Client: The target is the Holliday junction resolvase RusA: MTEIAFTIPGTPIAKGRPRFARRGNYVTAYTPKKTANYESLVRIYASQAMQGVSVIDGAVSVSICLYVAPPASWPKKKRLSALNGEIYPTSRPDAENIAKAINDACNALVWADDSQIVDQFVSKRYSESARAVVQVRAL

The starting minibinder is: GRRLVWESEDGKEYIIIDEEKDRYVVRAQNAKGLTVWMMLAKRGVRDRIPVYMAKLRENGINAEVFESLILEMLQ

Computed backbone of the complex, before any changes:
């Protein structure tokens, strides 16, 4: 049974909407720089976790726990409530869109294609240490 | 696709299950505002319901309501 786990440091970044650039008579779609940088960071940590492990070619289950830091502008009492799990992050970016960025970065690296994901679980909570904790289990 | 919903009387807890071509998309919230997003492949979902219920219970979400809703979609 193959189980891979890795942690991506830093504030999780959602998959941004594609941007478009005109090239002569054609329009091309591209990924915004912020999303592209995060996906590159994901690939670095996923690659390290995949050392000595073959790309998974069967069904996988993926769990992602997202940690975001409370805004620095919040009063101390509110920051402590967030860190104690009394309030949860409900603002953007949405957990689903962060998961999309992580999944896209893992394509052809952890698995061949994201259609292999039979289930995925994503939650978001506050922590002083912003990060994304990813677990992938071959089924 | 079909959308199944449940909401607690105070409106602070909810479970929404939306059906897509090959997947169910679940959004659920507990009384403290913790949200969980799930994507479940239709194929084989029945065999994995206990795993989903365990995960939802770990996050304080009403797993028994989830099970009732998903089983209704499976008919």
């Amino acid at each position: 049974m193959t189980e891979i786990a890795f942690t991506i440091p830093g504030t999780p970044i959602a998959k941004g909407r594609p941007r478009f650039a005109r090239r002569g008579n054609y329009v091309t779609a591209y990924t915004p720089k912020k999303t592209a940088n995060y996906e590159s960071l994901v690939r670095i940590y996923a690659s390290q976790a995949m050392q000595g492990v073959s790309v998974i070619d069967g069904a996988v289950s993926v769990s992602i726990c997202l940690y975001v830091a409370p805004p620095a502008s919040w009063p101390k009492k509110k920051r402590l409530s967030a860190l104690n799990g009394e309030i949860y992050p409900t603002s953007r970016p949405d957990a689903e869109n962060i998961a999309k960025a992580i999944n896209d970065a893992c394509n052809a690296l952890v698995w061949a294609d994201d259609s292999q994901i039979v289930d995925q679980f994503v939650s978001k909570r506050y922590s002083e240490s912003a990060r994304a904790v990813v677990q992938v289990r071959a089924l | 696709g079909r959308r199944l919903v449940w909401e607690s009387e105070d409106g602070k807890e909810y479970i929404i299950i939306d059906e897509e071509k090959d997947r169910y998309v679940v959004r659920a919230q507990n009384a403290k505002g913790l949200t969980v997003w799930m994507m479940l492949a239709k194929r084989g979902v029945r065999d994995r319901i206990p795993v989903y219920m365990a995960k939802l219970r770990e996050n304080g979400i009403n797993a028994e309501v989830f099970e009732s809703l998903i089983l209704e979609m499976l008919q």

Consultant: All structures and binding effects here come from computed models of the complex, not from measurements.

Client: The first candidate makes the swaps R23L and K55Q. The binder's Arg23 hydrogen-bonds to the backbone of target Ile117, and its Lys55 rests against target Phe121. Does it bind more or less avidly?

Consultant: Less avidly, the prediction suggests, so the starting design remains our template. Leu23 has no lasting contact, while Gln55 still meets Phe121. The lost hydrogen bond may be the cost, but either swap could contribute.

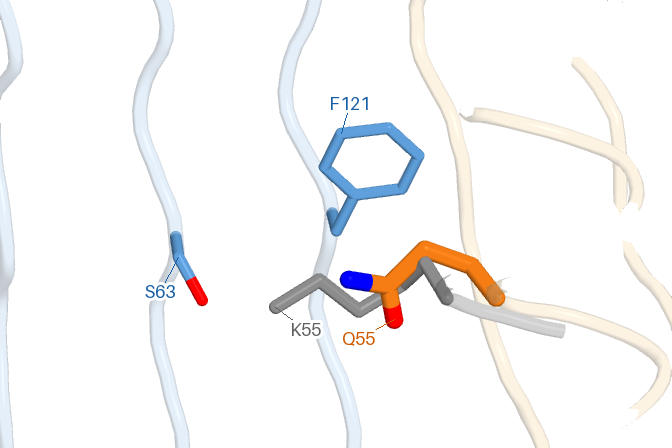
K55Q beside target Ser63 and Phe121, with the old side chain gray, the new one orange and target residues blue. Throughout, dashed lines are the polar contacts of just the one model drawn; some don't hold up in repeat predictions, and the text doesn't count them.

Client: Val36, on the binder's fourth strand, grazes target Val122 and Ser123. Asn59, on its first helix, hydrogen-bonds to target Arg125. Is binding preserved with V36L and N59H?

Consultant: Preserved and greatly improved, as modelled, and this becomes the template. Leu36 also brushes target Phe121, and His59 hydrogen-bonds to Ser123 instead. The larger side chains may fit this target strand better, though neither can be credited alone.

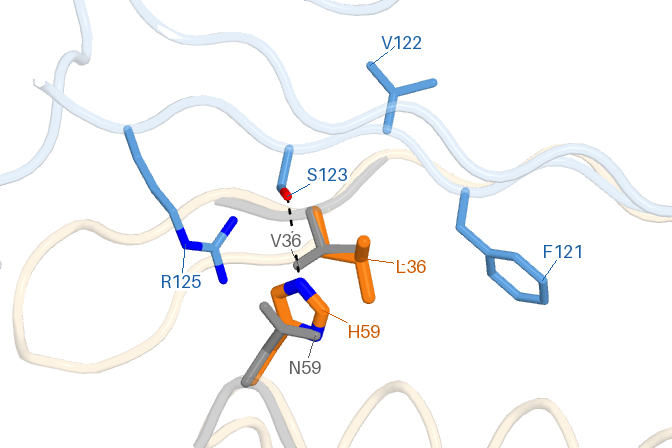
N59H and V36L with target Phe121, Val122, Ser123 and Arg125.

Client: Binder Leu34, on the fourth strand, lies against target Tyr88 and Arg125. Is binding preserved, improved or reduced following L34Q?

Consultant: Sharply reduced, by prediction. Gln34 hydrogen-bonds to target Thr90 and the binder shifts. New contacts form, including a salt bridge from binder Arg23 to target Glu96, but binder Trp37 loses its backbone pairing with target Val122, and binder Met38 leaves target Phe121. A polar side chain here probably unsettles the strand's alignment.

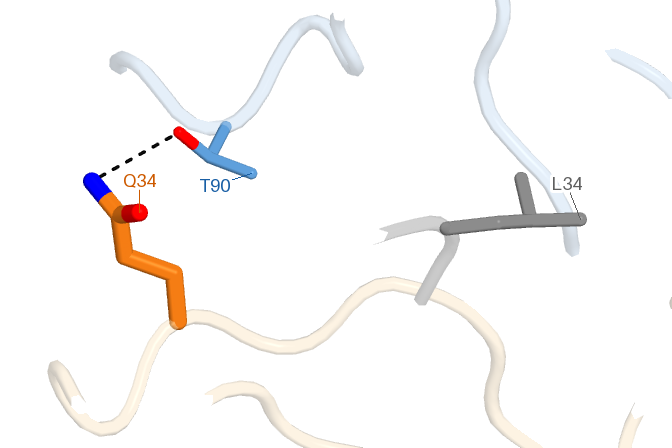
L34Q with target Thr90, the old binder overlaid on the new pose.

Client: The binder's loop residue Lys32 leans on target Tyr88. Its Arg48, in the first helix, forms a salt bridge with target Asp119 and touches target Leu139. Rate K32F with R48V as positive, negative or null for affinity.

Consultant: Strongly negative, most likely: the prediction finds no reliable bound arrangement. Losing the charge pair is a plausible cause, and the part played by Phe32 can't be separated out.

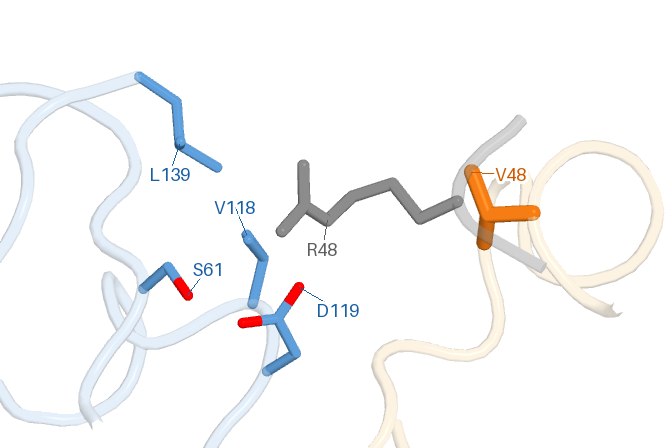
R48V with target Ser61, Val118, Asp119 and Leu139.

Client: Gly33, on the binder's fourth strand, only skims target Tyr88 and Thr90. If we make G33F, do we lose affinity?

Consultant: Yes, predicted affinity falls steeply, and the binder can't be placed with confidence. Those faint contacts don't explain it. Glycine may allow a backbone shape or close approach that a bulky residue prevents.

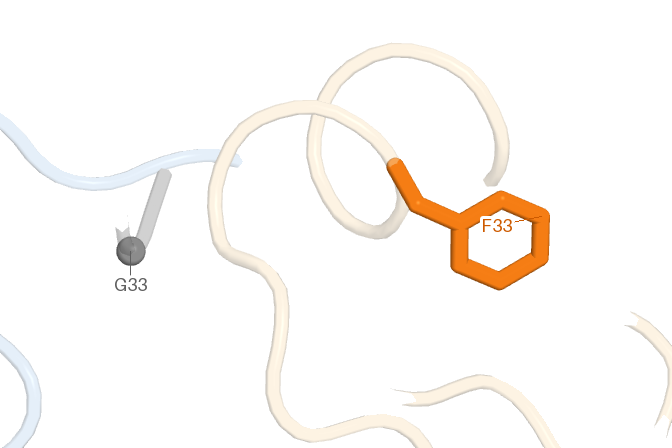
G33F, with the variant overlaid on the template's pose.

Client: After L34F, replacing the binder leucine that meets target Tyr88 and Arg125, is binding more or less avid?

Consultant: Apparently neither; predicted binding looks unchanged, and the template keeps leucine. Phe34 holds on to Tyr88 and contacts target Ser123 in place of Arg125. Either hydrophobic side chain seems able to cover the tyrosine.

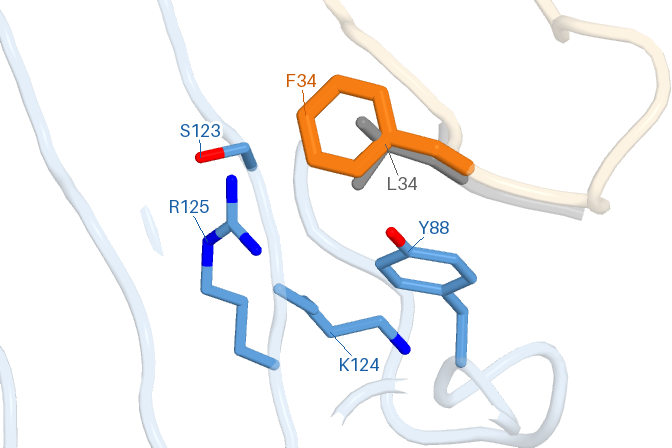
L34F with target Tyr88, Ser123, Lys124 and Arg125.

Client: Arg27, on the binder's third strand, makes a salt bridge with target Glu96, and binder Lys55 sits against target Phe121. Is binding preserved in the candidate with R27H and K55V?

Consultant: No, it's predicted to be much reduced, with no dependable complex. Histidine is shorter and mostly neutral, so it probably loses the bridge, and valine suits a helix poorly. Either could be responsible.

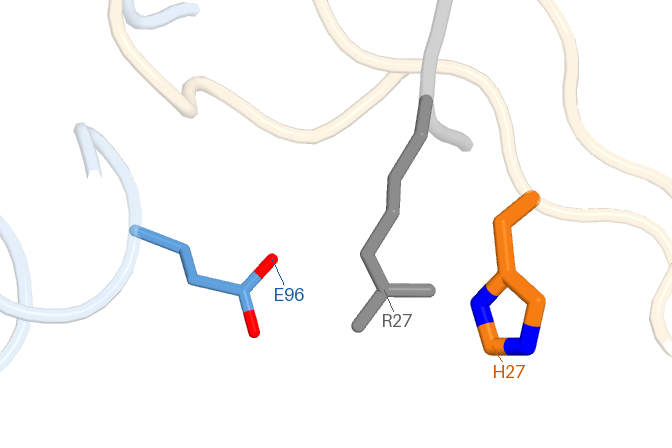
R27H with target Glu96, overlaid on the template's pose.

Client: Met39, on the binder's fourth strand, pairs backbones with target Gln120 and contacts both it and Ile117. Binder Arg48 bridges to target Asp119. Is binding preserved, improved or reduced following M39I and R48V?

Consultant: Greatly reduced, as computed. Ile39 keeps Gln120 but loses Ile117, Val48 makes no stable contact, and binder Tyr52 comes off target Phe121. Gains elsewhere, such as a backbone bond from binder Lys32 to target Tyr88, don't compensate. Both new side chains may lack the reach.

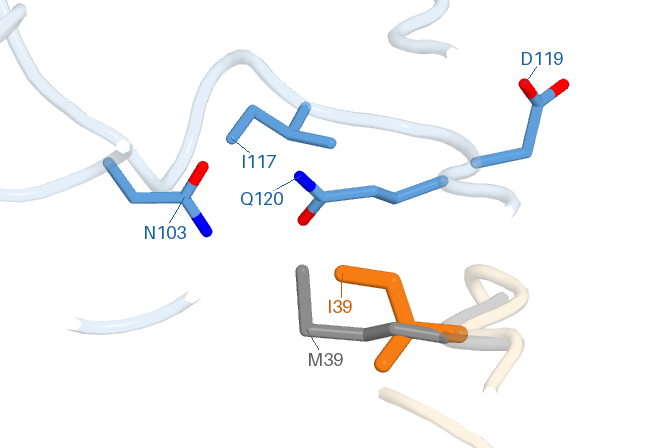
M39I with target Asn103, Ile117, Asp119 and Gln120.

Client: Take R48H alone, replacing the binder arginine that engages target Asp119 and Leu139. Is it positive, negative or null for affinity?

Consultant: Negative, and heavily so in the prediction. His48 scarcely reaches Asp119. This isolates the position and suggests that arginine's length and charge matter there.

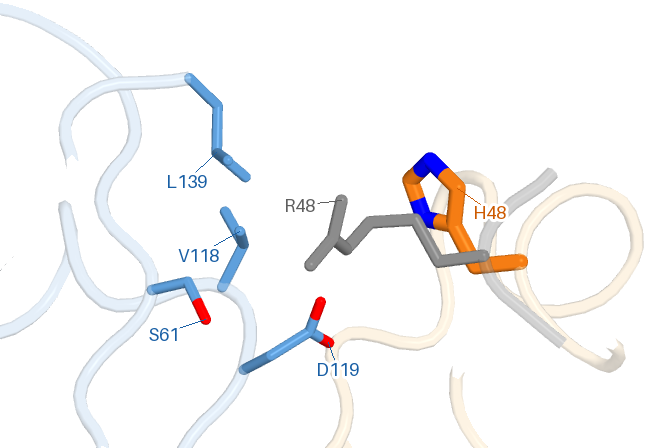
R48H with target Ser61, Val118, Asp119 and Leu139.

Client: Binder Leu34 covers target Tyr88 and Arg125, while binder Arg48 pairs with target Asp119. If we make L34N and R48I, do we lose affinity?

Consultant: Yes, a large fall is expected, and no convincing placement emerges. The candidate presumably gives up both a hydrophobic contact and a salt bridge, though their shares are unknown.

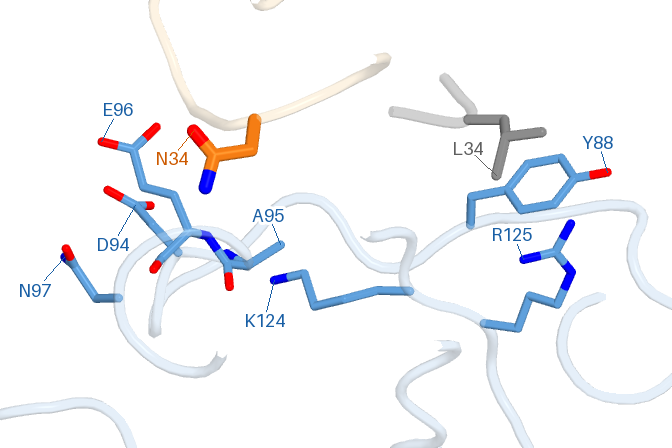
L34N overlaid on the template's pose, with target residues including Tyr88, Glu96 and Arg125.

Client: And after R48V by itself, at that same contact with target Asp119 and Leu139, does the binder hold on more or less avidly?

Consultant: Far less avidly, it seems from the prediction, which can't settle on a complex. Short, uncharged valine cannot form the bridge. This swap could by itself account for the losses in both earlier candidates containing it, so K32F and M39I remain unjudged.

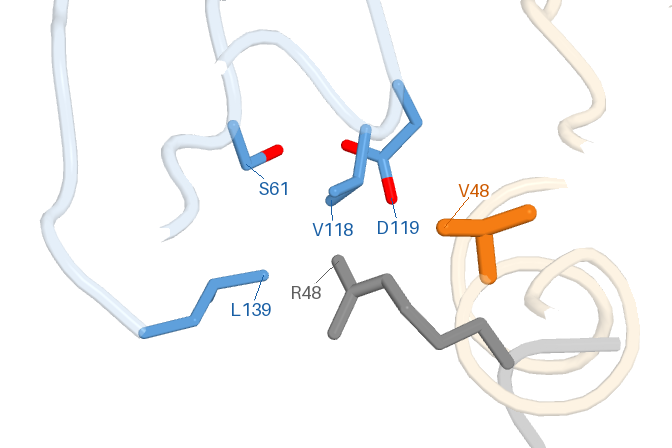
R48V overlaid on the template's pose, with target Ser61, Val118, Asp119 and Leu139.

Client: Met38, on the binder's fourth strand, presses against target Phe121. Is binding preserved in the M38T candidate?

Consultant: No, modelled binding is reduced. Thr38 still touches Phe121, and binder Leu36 and Met39 gain contact with target Val122 and Asp119 respectively, so the contacts offer no clear explanation. Flexible, nonpolar methionine may simply cover the ring better.

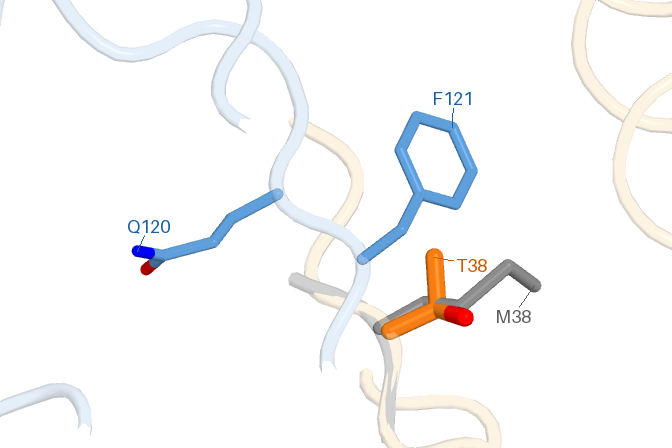
M38T with target Gln120 and Phe121.

Client: In this template, Arg23 on the binder's third strand only brushes target Asp114, Ser115 and Ile117. Is binding preserved, improved or reduced following R23Q?

Consultant: Reduced by a wide margin in the prediction, with no trustworthy bound structure. That is more than such light contacts explain. Arginine may supply a longer-range attraction to Asp114 that neutral glutamine lacks.

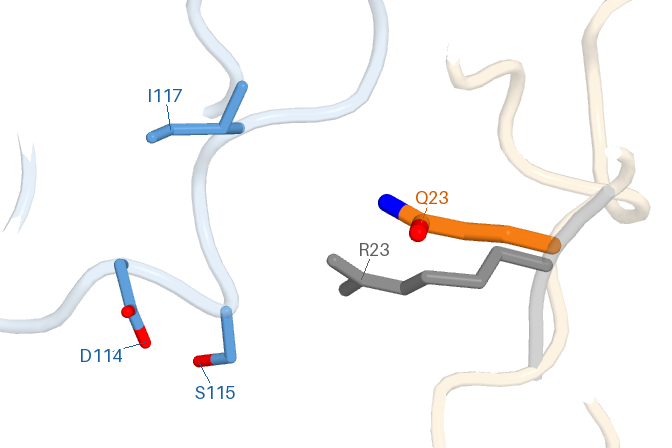
R23Q with target Asp114, Ser115 and Ile117.

Client: Binder Arg23 skirts that same patch, and binder Gly33 lies at the edge of target Tyr88 and Thr90. Rate R23T with G33Q as positive, negative or null.

Consultant: Very negative, most likely, as the modelled binder has no secure placement. This fits a preference for arginine and glycine at these positions, without showing which matters more.

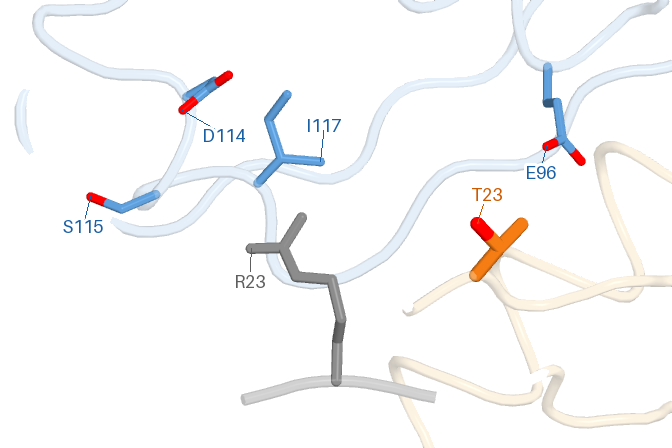
R23T overlaid on the template's pose, with target Glu96, Asp114, Ser115 and Ile117.

Client: Trp37, on the binder's fourth strand, hydrogen-bonds to target Glu96, lies against Glu96, Gln120 and Val122, and pairs backbones with Val122. If we make W37T, do we lose affinity?

Consultant: No, we're predicted to gain it, and this becomes the template. Thr37 keeps only the backbone pairing, and binder Glu20 now sits near the like-charged Glu96, so the contacts don't explain the gain. Threonine favors strands, and its smaller size may let the two backbones meet more comfortably.

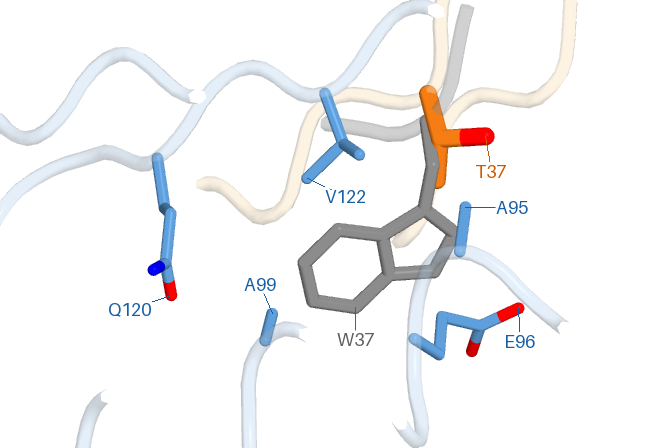
W37T with target Ala95, Glu96, Ala99, Gln120 and Val122.

Client: His59, on the binder's first helix, now only grazes target Ser123 and Arg125. After H59T, is binding more or less avid?

Consultant: Apparently neither; computed binding is about the same, and the template keeps histidine. Thr59 has no persistent contact, which suggests that this position contributes little in the current template.

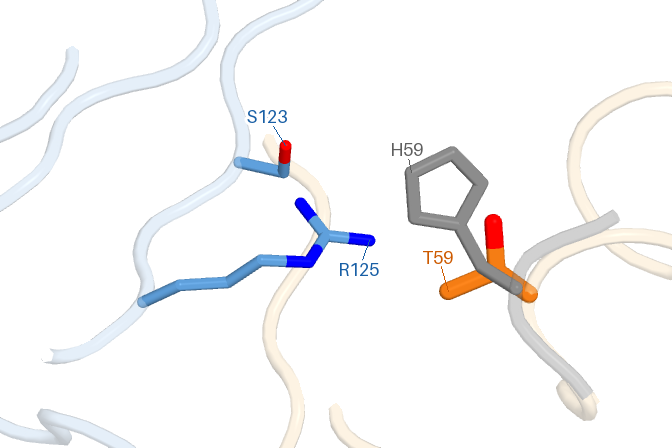
H59T with target Ser123 and Arg125.

Client: Binder Tyr52, on the same helix, hydrogen-bonds to target Asp119 and nestles against it and Phe121. Is binding preserved in the Y52K candidate?

Consultant: No, it's predicted to drop severely, leaving no credible complex. Lysine could in principle pair with aspartate, but charge apparently can't replace the tyrosine's ring and hydroxyl.

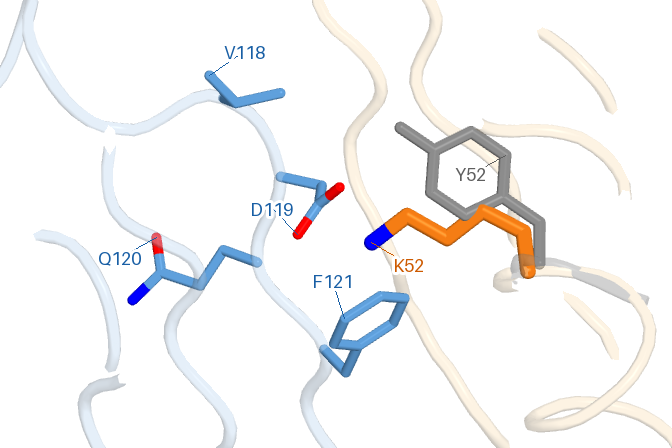
Y52K overlaid on the template's pose, with target Val118, Asp119, Gln120 and Phe121.

Client: Which design comes out best overall?

Consultant: The one carrying V36L, N59H and W37T, predicted to bind far better than the start and with a confidently modelled interface: GRRLVWESEDGKEYIIIDEEKDRYVVRAQNAKGLTLTMMLAKRGVRDRIPVYMAKLREHGINAEVFESLILEMLQ

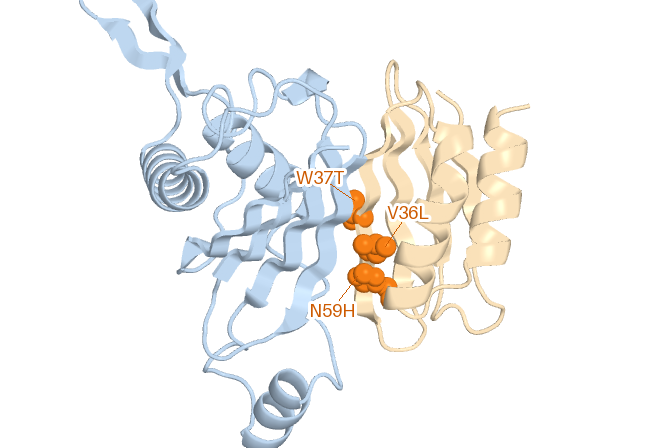
The whole final complex, with the target pale blue, the binder pale orange and the side chains that differ from the start as orange spheres.

Client: So what does this target want from a binder?

Consultant: The predictions favor a strand laid alongside the target's own, with binder positions 37, 39 and 41 bonded through the backbone to target Val122, Gln120 and Val118. At 37, threonine does better than tryptophan despite touching less.

Around that strand, they favor binder Arg48 and Tyr52 on target Asp119, and binder Met38, Tyr52 and Lys55 against target Phe121. Binder position 34 is best hydrophobic, with leucine or phenylalanine on target Tyr88. Binder Arg27 supplies a salt bridge to target Glu96, though it is never changed alone. The binder's Leu36 and His59 help as a pair, and 59 later tolerates threonine.

In the binder, the predictions argue against short or neutral residues at 48, polar ones at 34, threonine at 38 and lysine at 52. They also favor keeping Arg23 and Gly33, so a residue that hardly touches the target isn't necessarily free to change.